The target is the small ribosomal subunit protein bS18 from Actinomycetota. Its binding site combined helical residues with neighboring loops, and the binder was a nanobody (VHH). All structures and binding outcomes described here came from prediction, and nothing was measured.

Target sequence: MTRRVPNRRRRRPKGPKTIRKRPCPGCSQMKCDNTKVPYVDYKELDTLGRFISERGKIRSRRVTGACAQYQRRVAIAIKNAREMALLPYTKSPR

Starting nanobody: QVQLQESGGGLVQAGGSLRLSCAAAGRTSSLKTTGWFRQAPGKEREFVGTMFLRFDMAYYADSVKGRFIISRDNAKNTVYLQMNSLKPEDTAVYYCAAATRLTLKEEDYDYWGQGTQVTVSS

In silico complex, binder last:
Amino acid sequence: MTRRVPNRRRRRPKGPKTIRKRPCPGCSQMKCDNTKVPYVDYKELDTLGRFISERGKIRSRRVTGACAQYQRRVAIAIKNAREMALLPYTKSPR
Amino acid sequence: QVQLQESGGGLVQAGGSLRLSCAAAGRTSSLKTTGWFRQAPGKEREFVGTMFLRFDMAYYADSVKGRFIISRDNAKNTVYLQMNSLKPEDTAVYYCAAATRLTLKEEDYDYWGQGTQVTVSS
Repeated sequence: MTRRVPNRRRRRPKGPKTIRKRPCPGCSQMKCDNTKVPYVDYKELDTLGRFISERGKIRSRRVTGACAQYQRRVAIAIKNAREMALLPYTKSPR
Repeated sequence: QVQLQESGGGLVQAGGSLRLSCAAAGRTSSLKTTGWFRQAPGKEREFVGTMFLRFDMAYYADSVKGRFIISRDNAKNTVYLQMNSLKPEDTAVYYCAAATRLTLKEEDYDYWGQGTQVTVSS
């Protein structure tokens, strides 16, 4: 019996943006200079915890307000912290 | 502000069990971390275990791992330390501490209880 799996490459465009942009929490600028995106220490758990939901998911940039590079560095740090058993993995749906 | 009150300390035989309680009062909604520390006479205070309240995650010192269990009761703003298979070297004053941030560092804990004595006899 074959279960059908949706194609995950296909994405629908989002509707018009109605949310005002705010400064990146990492660099405090509306648009971070790539050379000034701060280092993210995986041991700074309080900082990382702000990017994780109650179920352990990494929050999207729309929620966090982080620029793309800062969000990426935080996500890498969260994954490192999970490997060191310092922060939770995402809880599975049941 | 937050006030912490430990209870449940006492004298117990080696191999026995004891449960400590840490009741929090005041602005408890700001707390993210509760920790247990202990200090034996003539020694520096040492880490026992920590709980990140939002995630229900606990971390333990190697010396107590597998024997001590941290749990909590959300309705009572209370964190527990269940101490099993107690040894004489577990004898110490046990302190409950709390922080408004996620942390494993002792210096980041803002609030401390008065301590409760645990004595484990041979």

Residues were numbered sequentially along each chain, without an antibody numbering scheme. In the starting design, which served as the first working design, CDR3 lay against target E44, L45 and D46. CDR2 reached target L45, G49, I52, E54 and the L86–P88 loop, while K32 in CDR1 formed a salt bridge with target D46. All substitutions were made in the binder.

## Variant 1: M57→I/L102→M

M57→I/L102→M was computed to be unfavorable. Binder M57 had packed against target L87 and P88, while L102 had rested on target L45 and D46 and hydrogen-bonded to D46 through its backbone. The variant could not be placed reliably on the target, so the new contacts and the share of each substitution remained unknown.

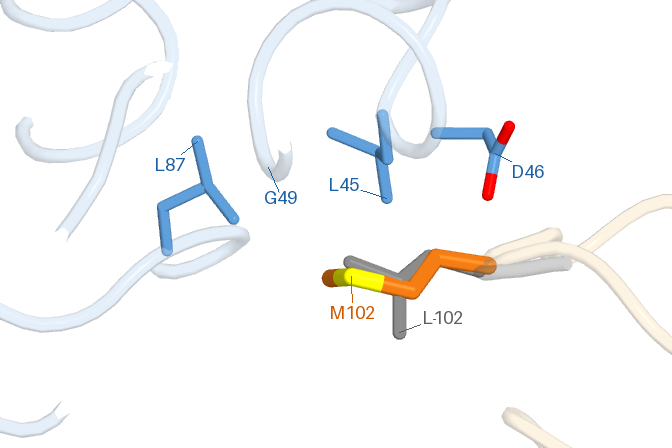
L102→M is shown near target L45, D46, G49 and L87, with the old side chain in gray, the new one in orange and target residues in blue. Only one of the repeated predictions is pictured each time, with dashes for its possible hydrogen bonds; the description keeps to bonds found in a majority of the models.

## Variant 2: R54→E

R54→E was computed to be strongly unfavorable. Binder R54 had hydrogen-bonded to the backbone of target G49 and I52 and packed against target E54, close to the like-charged target R59. No dependable binding geometry emerged with glutamate, which cannot donate those bonds and may have been repelled by target E54.

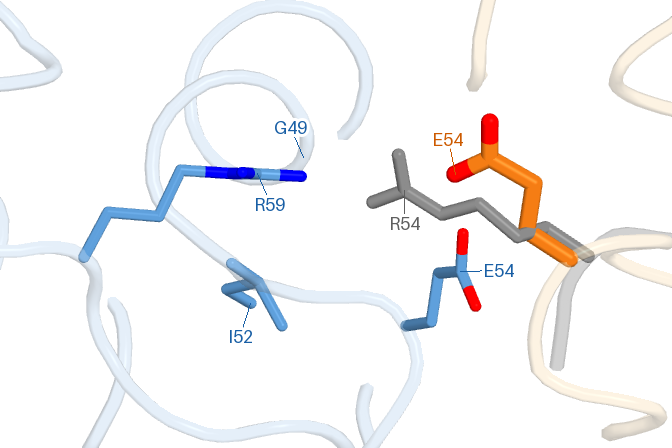
R54→E is shown with target G49, I52, E54 and R59.

## Variant 3: R54→I/T100→R

For R54→I/T100→R, the computed effect was favorable, and this became the working design. Binder I54 gave up the arginine's hydrogen bonds but still packed against target E54, with no positive charge beside target R59. Binder T100 had only grazed target D46, and R100 made no persistent contact. An uncharged residue at binder position 54 plausibly avoided repulsion from either neighbor, although the two substitutions were not tested separately.

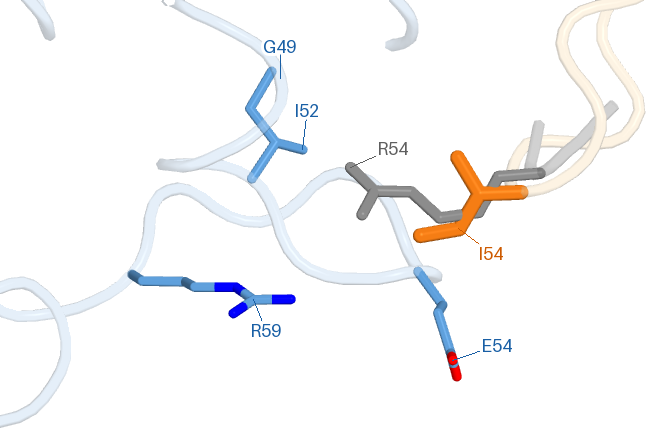
R54→I is shown with target G49, I52, E54 and R59.

## Variant 4: M57→Y

M57→Y was computed to be favorable and was carried forward. Methionine had packed against target L86, L87 and P88. Tyrosine retained L87 and P88, packed against target A85 and hydrogen-bonded to its backbone. Elsewhere, binder F55 gained contact with target E54, and binder Y59 lost its hydrogen bond to the target L86 backbone. A ring tipped with a hydroxyl appeared to suit this loop of nonpolar side chains and accessible backbone.

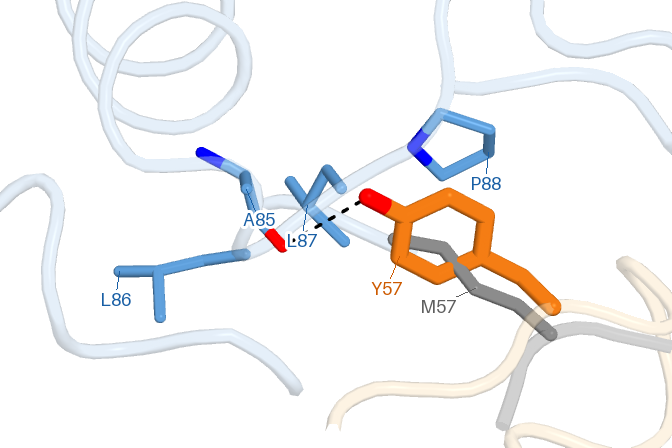
M57→Y is shown with target A85, L86, L87 and P88.

## Variant 5: F55→Y

The computed outcome of F55→Y was unfavorable. Like phenylalanine, tyrosine packed against target I52, E54 and P88, and it added a hydrogen bond from its backbone to target K91. These contacts did not explain the decline, though shielding a hydroxyl from water may have carried a cost.

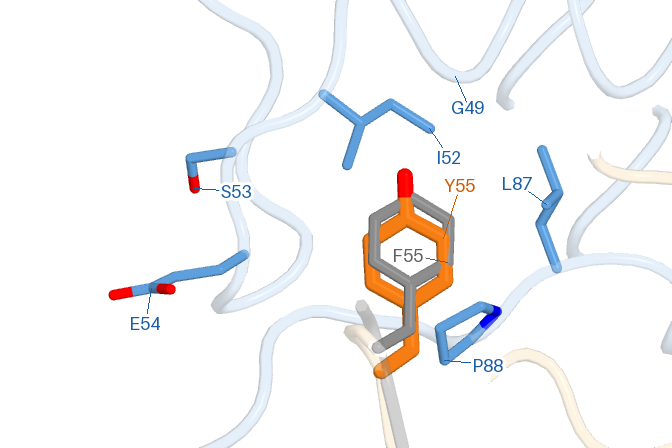
F55→Y is shown with target G49, I52, S53, E54, L87 and P88.

## Variant 6: F52→I/L104→F

Together, F52→I/L104→F were computed to be unfavorable. Binder F52 had packed against target L45, whereas isoleucine only brushed target L45, L86 and L87. Binder F104 kept the leucine's contact with L45 and also reached L86. Looser packing at binder position 52 may have outweighed that addition, but neither substitution was isolated.

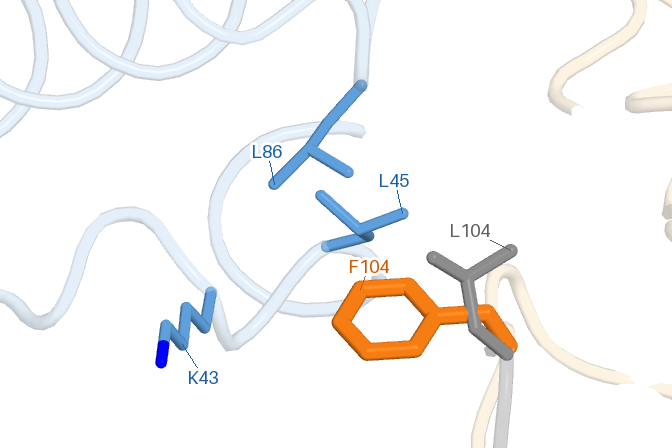
L104→F is shown with target K43, L45 and L86.

## Variant 7: Y57→M/D108→Y

Y57→M/D108→Y was computed to be markedly unfavorable. Methionine returned to target L86, L87 and P88 without the tyrosine's packing and hydrogen bond at target A85, and binder Y59 also lost contact with A85. Binder position 108 had no lasting target contact with either residue. Undoing M57→Y probably accounted for part of the decline, with an indirect effect of D108→Y also possible.

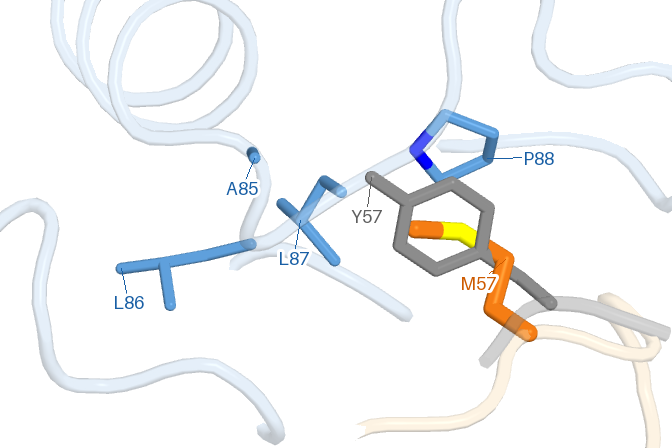
Y57→M is shown with target A85, L86, L87 and P88.

## Variant 8: F55→Y/Y59→L

An unfavorable effect was computed for F55→Y/Y59→L. Binder Y55 kept the phenylalanine's packing, hydrogen-bonded to the target G49 backbone and bonded to target K91 through its own backbone. Binder Y59 had packed against target A85 and L86, which leucine touched only lightly. The result resembled that of F55→Y alone, and the added hydrogen bonds again brought no net predicted benefit.

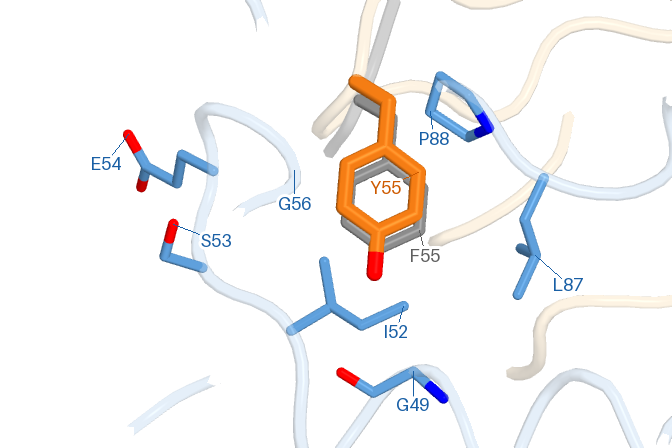
F55→Y is shown with target G49, I52, S53, E54, G56, L87 and P88.

## Variant 9: Y57→F/Y59→F

Y57→F/Y59→F, which removed both hydroxyls, was computed to be unfavorable. Binder F57 packed against target L86, L87 and P88 but lacked the hydrogen bond to target A85. Binder F59 retained only L86, so neither ring packed against A85 any longer. This suggested that a ring alone was insufficient at position 57, although Y59→F may have contributed.

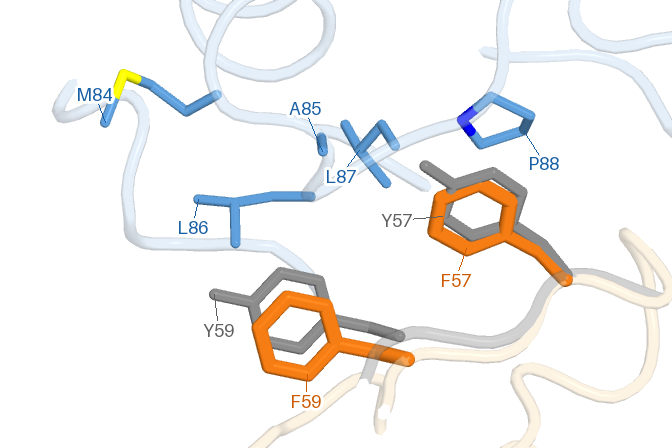
Y57→F/Y59→F is shown with target M84, A85, L86, L87 and P88.

## Variant 10: Y57→L/L102→Q

The computed effect of Y57→L/L102→Q was strongly unfavorable, and the placement of the binder became uncertain. Leucine could not reproduce the hydrogen bond from binder Y57 to target A85. Glutamine put a polar group where binder L102 had packed against target L45 and D46. Either change could have disrupted the interface.

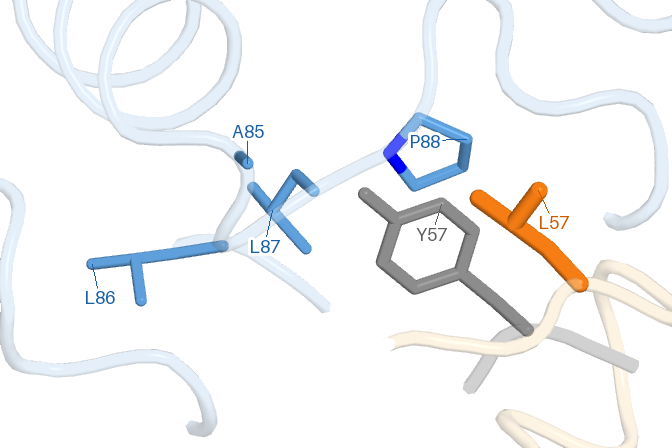
Y57→L is shown with target A85, L86, L87 and P88.

## Variant 11: Y57→Q/L102→V

Y57→Q/L102→V was also computed to be highly unfavorable, and no reliable complex was obtained. Glutamine can donate hydrogen bonds but lacks the ring that binder Y57 had laid against target A85, L87 and P88. Valine is shorter than leucine and branches nearer the backbone, which may have disturbed the fit at target L45 and D46. Their effects could not be separated.

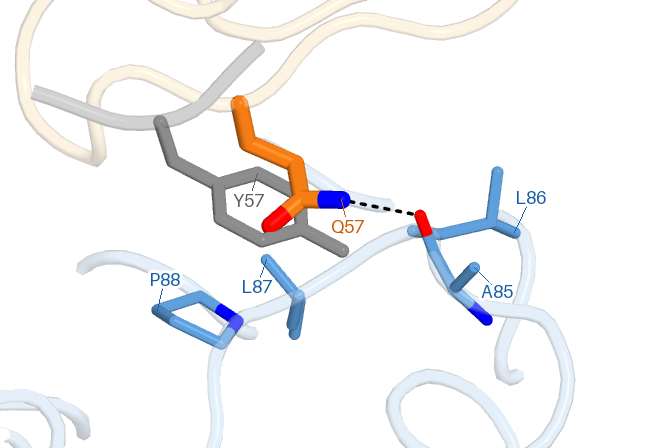
Y57→Q is shown with target A85, L86, L87 and P88.

## Variant 12: R101→K

R101→K was computed to be essentially neutral and was not adopted. In the working design, binder R101 formed a salt bridge with target E44 and packed against target D46. Lysine kept the packing without the bridge, suggesting that this particular bridge was dispensable when a flexible, positive side chain remained.

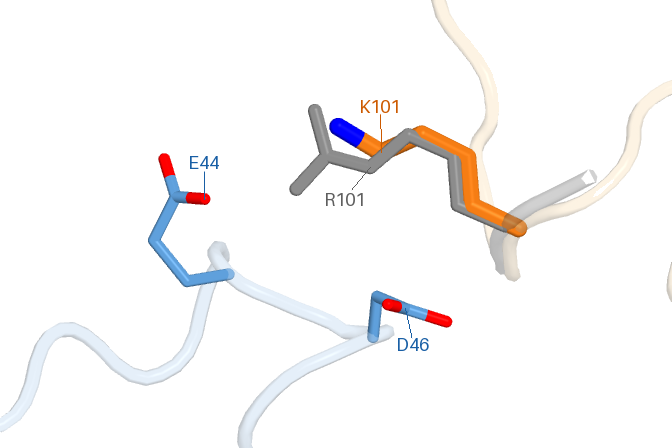
R101→K is shown with target E44 and D46.

## Variant 13: Y59→L

Y59→L made little computed difference, and the working design kept tyrosine. Leucine held the contact with target L86 but not A85, while binder F52 gained packing against target L87. Nonpolar contact with L86 therefore seemed sufficient here, which pointed to F55→Y as the likelier liability in variant 8.

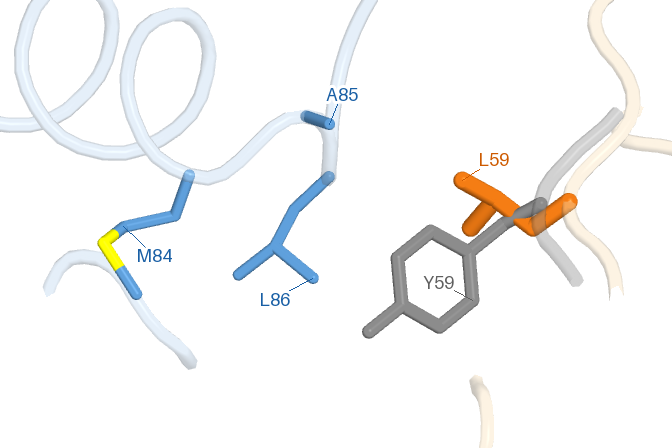
Y59→L is shown with target M84, A85 and L86.

## Variant 14: F52→Y/D56→Y

F52→Y/D56→Y was computed to be unfavorable. Binder Y52 hydrogen-bonded to the target L86 backbone and packed against L87, but lost the phenylalanine's contact with target L45. Binder position 56 only skimmed target K91 before and after. Losing L45 was a plausible cause, as in variant 6, though removing a negative charge near K91 could also have mattered.

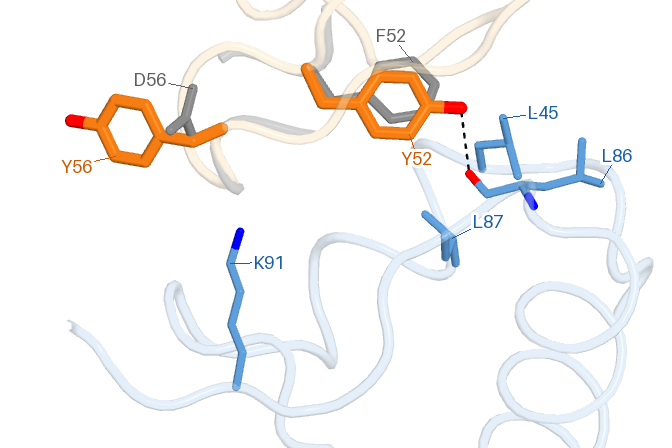
F52→Y/D56→Y is shown with target L45, L86, L87 and K91.

## Variant 15: K32→R/F55→I

For K32→R/F55→I, the computed outcome was sharply unfavorable. Binder K32 had formed a salt bridge with target D46 despite lying near target R50, whereas arginine held no stable contact. Binder I55 kept target I52 and P88 but lost target E54. A new salt bridge from binder D56 to target K91 and packing of binder Y57 against target L86 did not compensate. Either substitution, or both, could have been responsible.

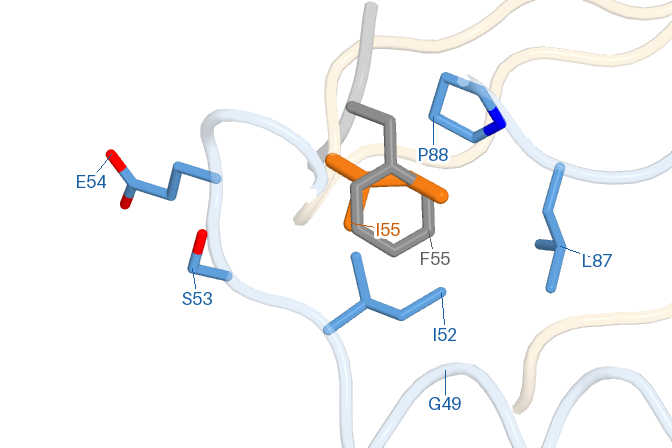
F55→I is shown with target G49, I52, S53, E54, L87 and P88.

## Variant 16: R101→Y

R101→Y was computed to be strongly unfavorable. Tyrosine packed against target D46 and lost the salt bridge to target E44, just as the tolerated lysine had, so the contacts alone did not explain the difference. Positive charge near these acidic residues probably mattered even without a direct bridge, or the rigid ring fitted poorly.

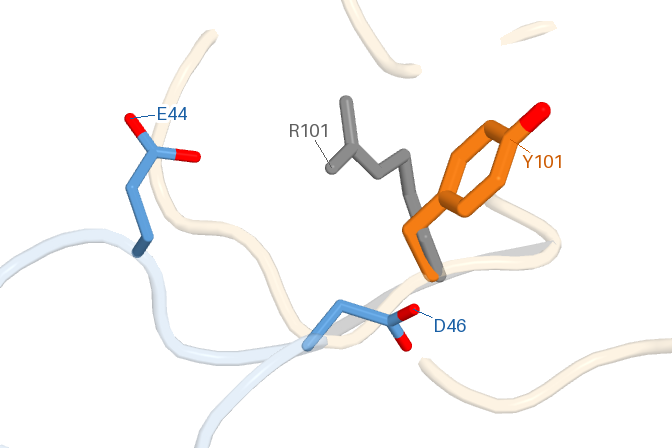
R101→Y is shown with target E44 and D46.

## Variant 17: F52→I/L102→F

A large unfavorable effect was computed for F52→I/L102→F, with no trustworthy binding arrangement. Binder F52 and L102 had both packed against target L45. Shrinking one and enlarging the other may have spoiled that fit and the L102 backbone bonds to target D46, but the individual effects were unresolved.

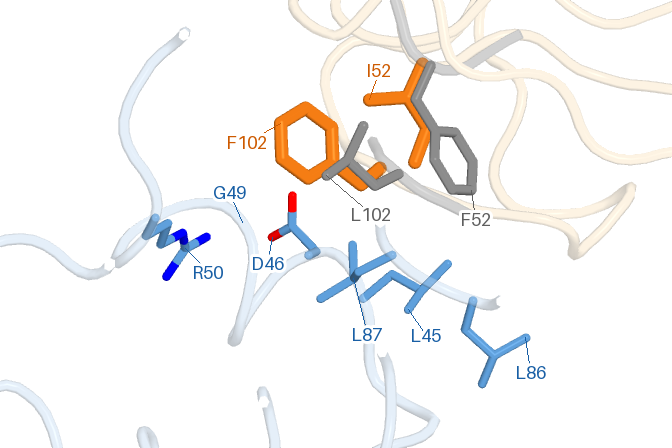
F52→I/L102→F is shown with target L45, D46, G49, R50, L86 and L87.

## Final design and target preferences

The best design overall was variant 4, carrying R54→I/M57→Y/T100→R. It was computed to be far more favorable than the starting design, and its interface was predicted with moderate confidence.

Final sequence: QVQLQESGGGLVQAGGSLRLSCAAAGRTSSLKTTGWFRQAPGKEREFVGTMFLIFDYAYYADSVKGRFIISRDNAKNTVYLQMNSLKPEDTAVYYCAAARRLTLKEEDYDYWGQGTQVTVSS

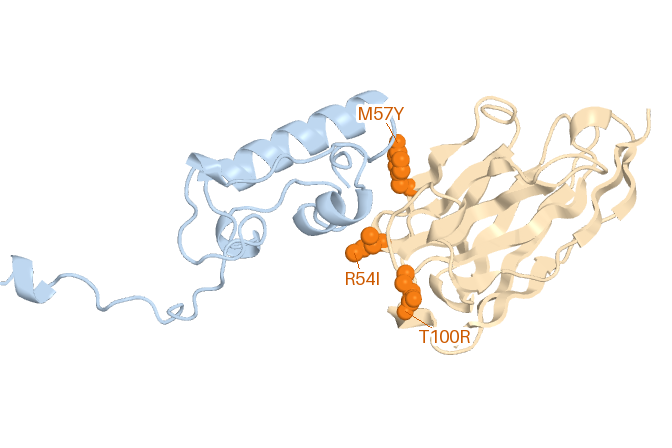
The whole final complex is shown with the target in pale blue, the binder in pale orange and the side chains that differ from the start as orange spheres.

The predictions favored nonpolar packing around target L45, supplied by binder F52, L102 and L104, with the L102 backbone bonded to target D46. Every variant that replaced one of these fared worse, though always alongside a second substitution. The acidic target residues E44 and D46 were met by positive side chains at binder positions 32, 101 and 105. Arginine or lysine served at 101, while K105 was never varied.

Along the target A85–P88 loop, the predictions favored tyrosine at binder position 57 for both packing and a hydrogen bond to the target backbone, and accepted tyrosine or leucine at 59. Near target I52 and E54, they favored phenylalanine at binder position 55 and isoleucine at 54, the latter tested only together with R100. They argued against glutamate at binder position 54, tyrosine at 55 or 101, and giving up packing on target L45 for an extra hydrogen bond.